# Mutations in a nanobody designed against IcaR

Target, the biofilm operon icaADBC HTH-type negative transcriptional regulator IcaR from Myxococcota (possibly a single domain): MSRQQAAGELSTADRILHAAELEFAAVGYAPARLADIAARAGIRRPSLLYHFESKELLYRAVVELAFDQLGAQLRRFMGGDGEFEAQLEAVVRSFASFLDARPTLAPILVRELIDDPDHDEDATRRGGGGPGRAIVLERVVPLLTLVENFIRERGAERLRPGLPVRAALVQVAANLLLRSSVGGLRVPLWGPGDHAMTLAKLLFFADHDPHDPLDPLDPK

Starting nanobody (VHH, 122 residues): QVQLQESGGGLVQAGGSLRLSCAVSGSTLFRLVVGWYRQAPGKQREFVASIDSYDITNYRDSVKGRFTISRDNAKNTVYLQMNSLKPEDTAVYYCNAEGSVGWGSGRYGRYWGQGTQVTVSS

Folding the sequences together gives this model.
Amino acid sequence: MSRQQAAGELSTADRILHAAELEFAAVGYAPARLADIAARAGIRRPSLLYHFESKELLYRAVVELAFDQLGAQLRRFMGGDGEFEAQLEAVVRSFASFLDARPTLAPILVRELIDDPDHDEDATRRGGGGPGRAIVLERVVPLLTLVENFIRERGAERLRPGLPVRAALVQVAANLLLRSSVGGLRVPLWGPGDHAMTLAKLLFFADHDPHDPLDPLDPK
Amino acid sequence: QVQLQESGGGLVQAGGSLRLSCAVSGSTLFRLVVGWYRQAPGKQREFVASIDSYDITNYRDSVKGRFTISRDNAKNTVYLQMNSLKPEDTAVYYCNAEGSVGWGSGRYGRYWGQGTQVTVSS
Repeated sequence: MSRQQAAGELSTADRILHAAELEFAAVGYAPARLADIAARAGIRRPSLLYHFESKELLYRAVVELAFDQLGAQLRRFMGGDGEFEAQLEAVVRSFASFLDARPTLAPILVRELIDDPDHDEDATRRGGGGPGRAIVLERVVPLLTLVENFIRERGAERLRPGLPVRAALVQVAANLLLRSSVGGLRVPLWGPGDHAMTLAKLLFFADHDPHDPLDPLDPK
Repeated sequence: QVQLQESGGGLVQAGGSLRLSCAVSGSTLFRLVVGWYRQAPGKQREFVASIDSYDITNYRDSVKGRFTISRDNAKNTVYLQMNSLKPEDTAVYYCNAEGSVGWGSGRYGRYWGQGTQVTVSS
């Protein structure tokens, strides 16, 4: 079902969230105006404020929805009874699919990650950044910790000795996030293939290869 | 708060079809990831399928191509169409929903239905 058709079936609050996602993706948090979001949702600004008391609360709701949905999907793959490699593949593919299906979300997240105190011409933003930094700490970091623990617990003996699991996870996630945020530059920069899964496996595992002539466990 | 009511289970011959329904109350589907799990006697509960508010679906490999999860926002209901059923699909099927009710610091929750029996005879 297309996003447009689903939006036609949503409550007023849910339509506002959809419109806000589109606007925040297009212009970022600071330039976005509640009046423009309300117009996109087909309502007036006072009606929007009845549902969401501020731009900050609306932005938090947009980002919270995205990460709650992602977290719920990932937990279903990590909590199952499958083989670890199949579960890891499902997690990576689910994240990639999540970003591809929601092309508006990656730009929102990228903007929050590159927002720093020196972008803020008003000193009130200097030490904490925009409203998304709190959301990153409250939603993204716990989700990364959840996936990291899954990899350590289920991948144990398969992991490369000394692998910094969190850093490796972030490298995979950041690649997918940036790749999904660049639009038509994806193929020129990344090439026509999709190698994220293969590279993730190579990064995490020191797999035994029975055909490797240098493997001490495989007589040659 | 969030309540799930399952229906559509029953007895069916191998190769047959059933459609399970999960009616959701206490929240709109837009705020939830809704899915199906199953538990056969003597086995652990296992994931079957899920659908999120953006219509992204996921399936257990053994049901891909045979089962289809879908949602109807107007009825606030999620469906599992099960085709080409096999005796191995015999289980109690549970609807599950996960998400925040309310916005901002709304309470994140996980909710389960009571289950519906699906029996596939050979």

The site is mostly helical. In the starting model, the nanobody's CDR1 lies against target L10, D14, L17 and L65, CDR2 reaches E21, Q69, Q73 and R102, and CDR3 meets E64, D68 and R75. Framework residues contact target R76. Numbering is sequential along each chain, not by an antibody scheme.

All structures and effects on binding described here are computer predictions, not experimental measurements. Each candidate adds one mutation to the reference, the best design up to that point, and is compared with it.

## 1. T28H

T28H, in CDR1, is inferior by the score and is not retained. The threonine hydrogen-bonds to target D14, whereas histidine gives up that bond and rests against target A7. A short hydroxyl side chain probably reaches the carboxylate more easily than a bulkier ring does.

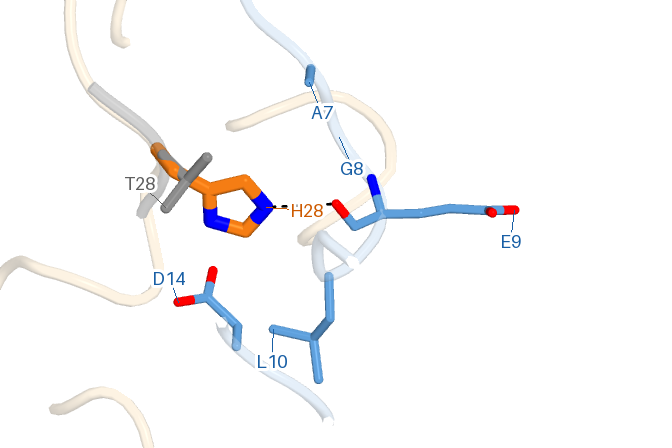
T28H near target A7, L10 and D14, with the old side chain in gray, the new one in orange and target residues in blue. The close-ups each come from a single predicted structure, whose polar contacts are dashed; the discussion ignores those that don't recur across predictions.

## 2. S100R

The CDR3 mutation S100R is predicted to stabilize the complex. Serine's hydrogen bond to target D68 becomes a salt bridge, which plausibly outweighs bringing a positive charge near target R139. Elsewhere, binder F30 gains contact with target H18 and binder R31 with target L65, while binder W103 leaves target F52. This candidate becomes the reference.

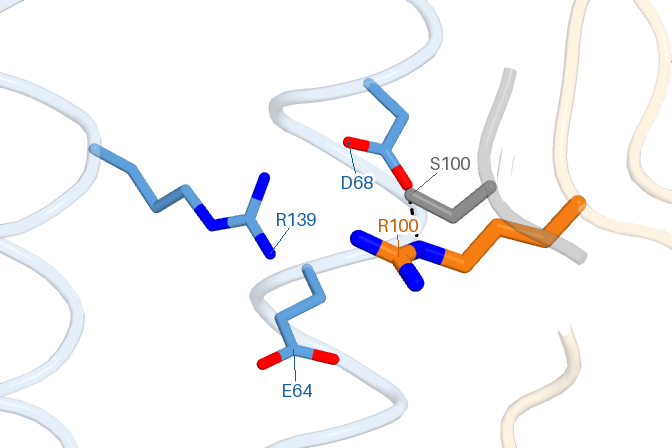
S100R with target E64, D68 and R139.

## 3. F30W

With F30W in CDR1, the candidate is inferior by the score and is set aside. Phenylalanine sits among target L10, D14, L17, H18 and L65, and its backbone hydrogen-bonds to target Q69. Tryptophan keeps most of this packing but loses H18 and the backbone bond. Binder I56 also loses its backbone bond to target Q73, suggesting that the larger ring shifts how the nanobody sits.

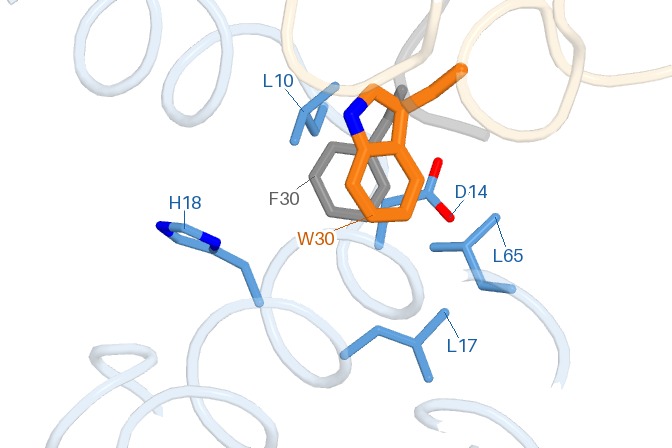
F30W among target L10, D14, L17, H18 and L65.

## 4. F30Y

F30Y scores about level with the reference, so phenylalanine stays. Tyrosine loses target L17 but preserves the other packing partners, including H18, and the backbone bond to target Q69. The site appears to accept a six-membered aromatic ring with or without a hydroxyl.

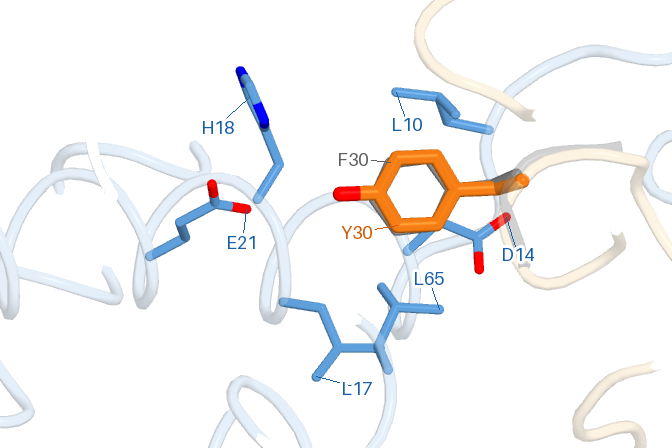
F30Y with target L10, D14, L17, H18 and L65.

## 5. R31E

R31E, a charge reversal in CDR1, is predicted to destabilize the complex severely and is dropped. Arginine forms a salt bridge with target D14 and lies against target L17 and L65. Glutamate loses these contacts and places a negative charge beside D14, so attraction turning into repulsion is the likely cause. Binder W103 also moves from target H51 to F52.

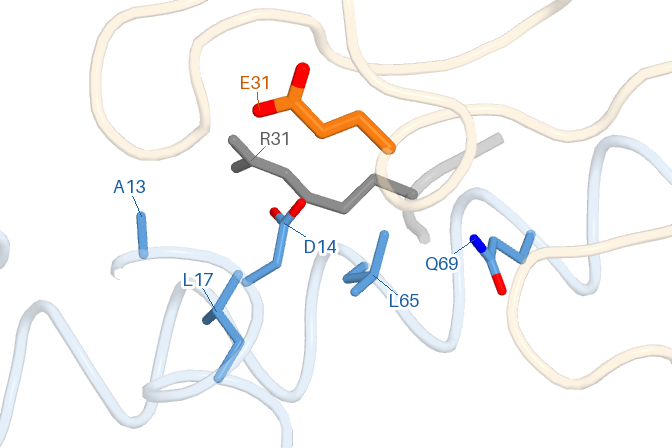
R31E near target D14, L17 and L65.

## 6. G104Y

The score places G104Y, in CDR3, below the reference, which remains unchanged. Glycine only grazes target A13, H51 and F52, while tyrosine packs against target F52 and L57. However, binder F30 loses target H18, and binder R31 loses target L17 and L65. The added bulk, or the loss of glycine's flexibility, may disturb the fit of neighboring CDR1.

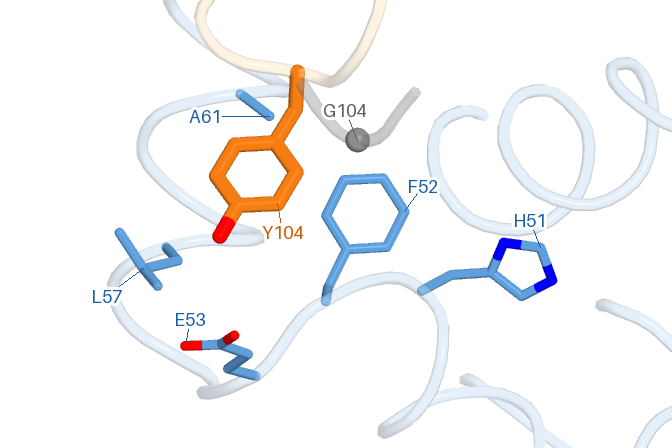
G104Y beside target H51, F52 and L57.

## 7. I56V

I56V, in CDR2, is superior by the score and joins S100R in the reference. Both residues make a backbone hydrogen bond to target Q73. Isoleucine packs against target F98, A101 and R102, whereas valine, one carbon smaller, contacts target S97. The contacts alone do not explain the gain.

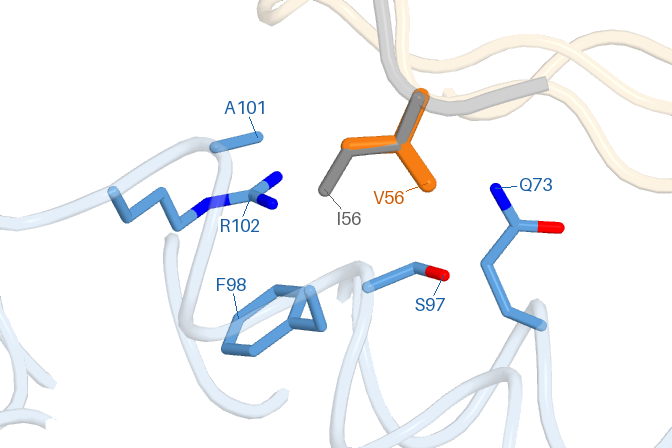
I56V with target Q73, S97, F98, A101 and R102.

## 8. Y108T

A large destabilization is predicted for Y108T in CDR3, and tyrosine is kept. Its ring lies against target D68, and it hydrogen-bonds to target R75. Threonine scarcely reaches D68 and appears too short to do both jobs. Binder E98 also loses a salt bridge to target R76, and binder R31 loses its packing on target L17 and L65. New contacts from binder W103 to target L17 and A61 evidently do not compensate.

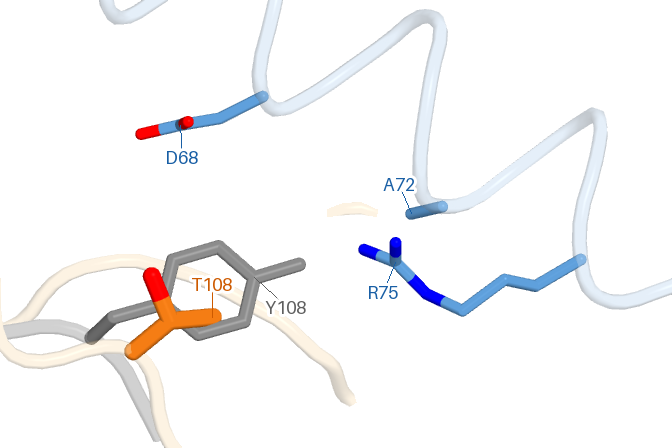
Y108T near target D68, A72 and R75.

## 9. R100Y

R100Y, in CDR3, is inferior by the score, so arginine remains. In the current reference it forms salt bridges with both target E64 and D68, while tyrosine merely packs against D68. Arginine thus outranks both serine and tyrosine, which suggests that this acidic patch favors positive charge despite nearby target R139.

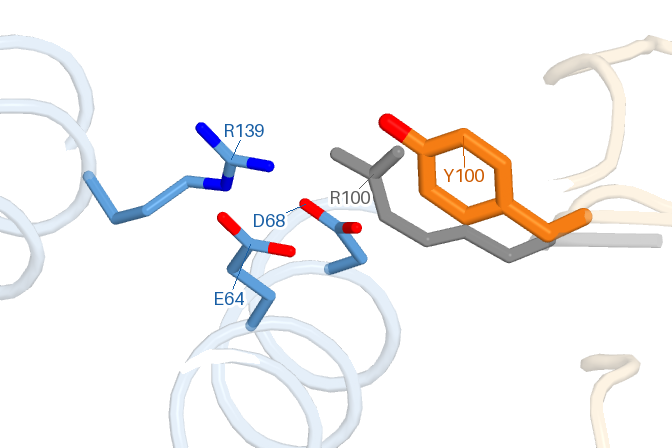
R100Y with target E64, D68 and R139.

## 10. T28S

The CDR1 mutation T28S leaves predicted stability essentially unchanged and is not adopted. Serine preserves the hydrogen bond to target D14 that histidine lost, implying that the hydroxyl matters more than threonine's methyl group. Binder N76 gains contact with target G8, and binder R100 loses its salt bridge to target E64, with little net effect.

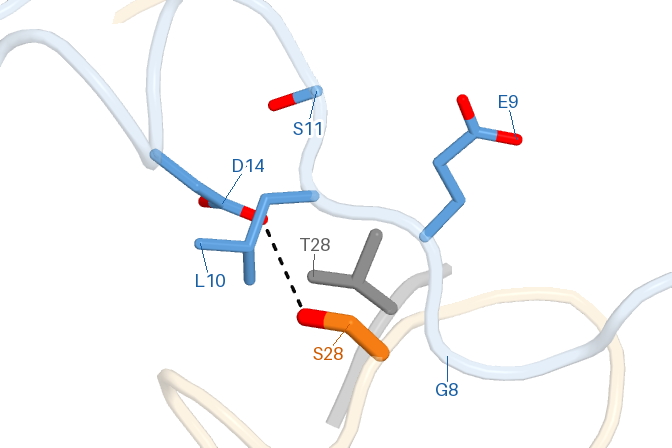
T28S near target G8, L10 and D14.

## 11. L32R

L32R, also in CDR1, is far inferior by the score and is discarded. Leucine makes only marginal contact with target Q69. The arginine variant cannot be placed on the target with confidence, so no specific contact can be blamed. One possibility is that leucine supports the shape of the loop in a way that a long, charged side chain cannot.

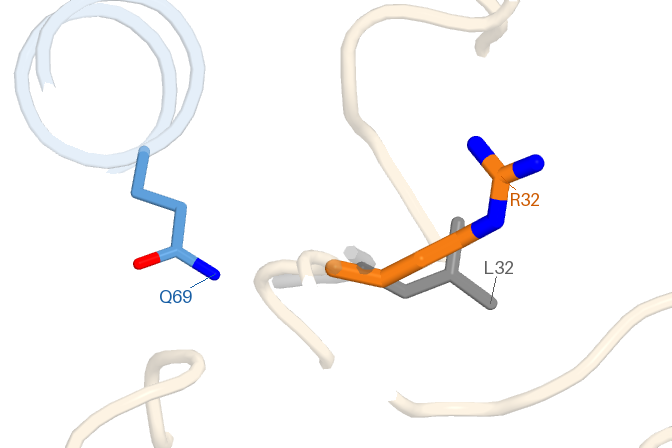
L32R near target Q69, with the variant superimposed on the pose of the reference.

## 12. F30M

F30M, in CDR1, is predicted to destabilize the complex and is not carried forward. Of phenylalanine's packing partners, methionine retains only target L10. The backbone bond to target Q69 disappears, as does the salt bridge from binder R100 to target E64. Together with the tryptophan and tyrosine results, this suggests that shape matters here and hydrophobicity alone is insufficient.

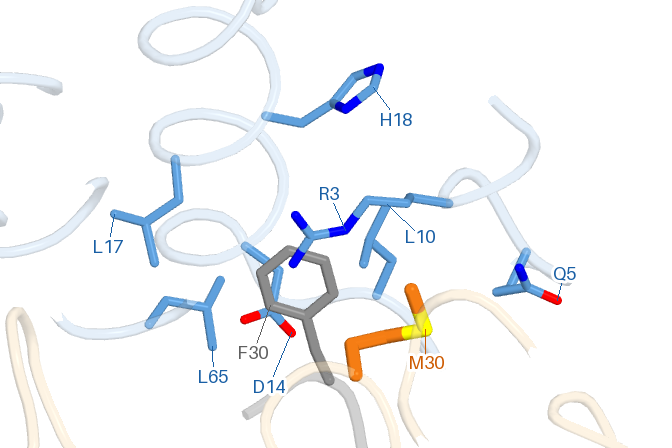
F30M with target L10, D14, L17, H18 and L65.

## 13. N58E

By the score, N58E in CDR2 is comparable to the reference, which keeps asparagine. Both side chains pack against target F77. Glutamate trades the hydrogen bond to target Q73 for a bond and packing with target S94, and binder S50 gains contact with target R76. The exchange of polar partners appears to be roughly even.

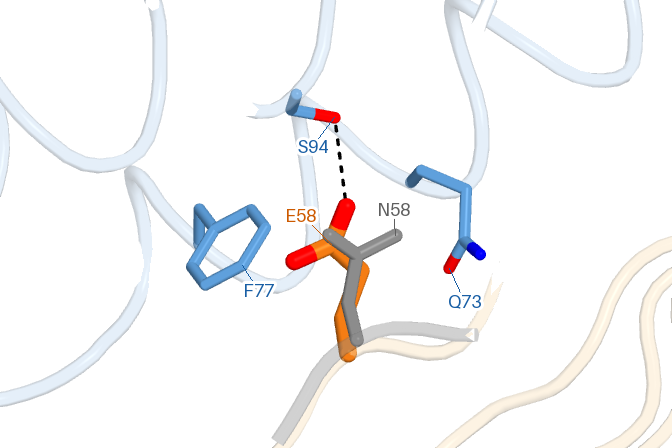
N58E with target Q73, F77 and S94.

## 14. Y54W

Y54W, in CDR2, is predicted to stabilize the complex and enters the reference. Tyrosine hydrogen-bonds to target E21 and packs against target R102. Tryptophan retains both interactions and adds packing with target H18, E21, L22 and T104, probably because the indole covers more surface while still offering a hydrogen-bond donor. Binder D52 and S53 gain contacts with target Q69, and binder S50 with target R76. These gains seem to outweigh the packing lost between binder R31 and target L17 and L65, and between binder V56 and target S97.

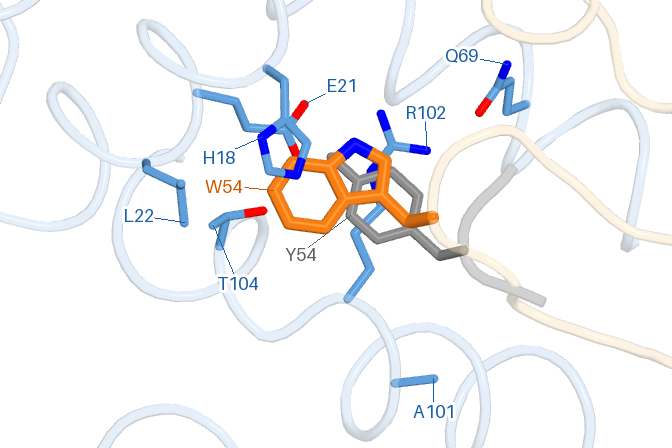
Y54W with target H18, E21, L22, R102 and T104.

## The final design

The best design combines Y54W, I56V and S100R: QVQLQESGGGLVQAGGSLRLSCAVSGSTLFRLVVGWYRQAPGKQREFVASIDSWDVTNYRDSVKGRFTISRDNAKNTVYLQMNSLKPEDTAVYYCNAEGRVGWGSGRYGRYWGQGTQVTVSS

It is far superior to the starting nanobody by the score, and its interface is predicted with confidence. In this model, binder V56 contacts target F98 and A101, so the change of packing partners seen with I56V is not a fixed feature.

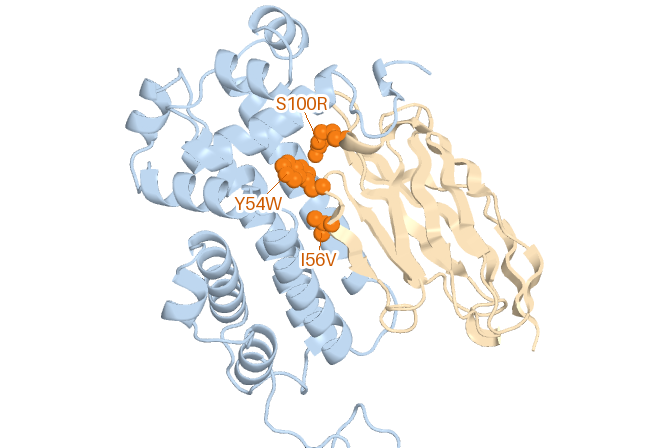
The final complex, with the target in pale blue, the nanobody in pale orange and the side chains that differ from the start as orange spheres.

## What the target favors

The predictions favor aromatic side chains matched to each part of the site. Binder position 30 suits phenylalanine or tyrosine against target L10, H18 and L65. Position 54 prefers tryptophan to tyrosine near target E21 and R102, and position 108 prefers tyrosine, which spans target D68 and R75.

The target's acidic residues favor complementary partners: arginine at binder position 100 for E64 and D68, and threonine or serine at position 28 for D14. Arginine at position 31 is much preferred to glutamate, although it is not among the final model's contacts. Valine is favored over isoleucine at position 56, and position 58 accepts asparagine or glutamate. Binder E98, which pairs with target R75 and R76, and binder S53, which bonds to target Q69, also contribute to the modelled interface but are untested.

The predictions argue most strongly against glutamate at binder position 31, arginine at 32 and threonine at 108. They also disfavor histidine at 28, tryptophan or methionine at 30, and tyrosine at 100 or 104. Even positions with little direct contact, such as L32 and G104, should not be assumed free to change.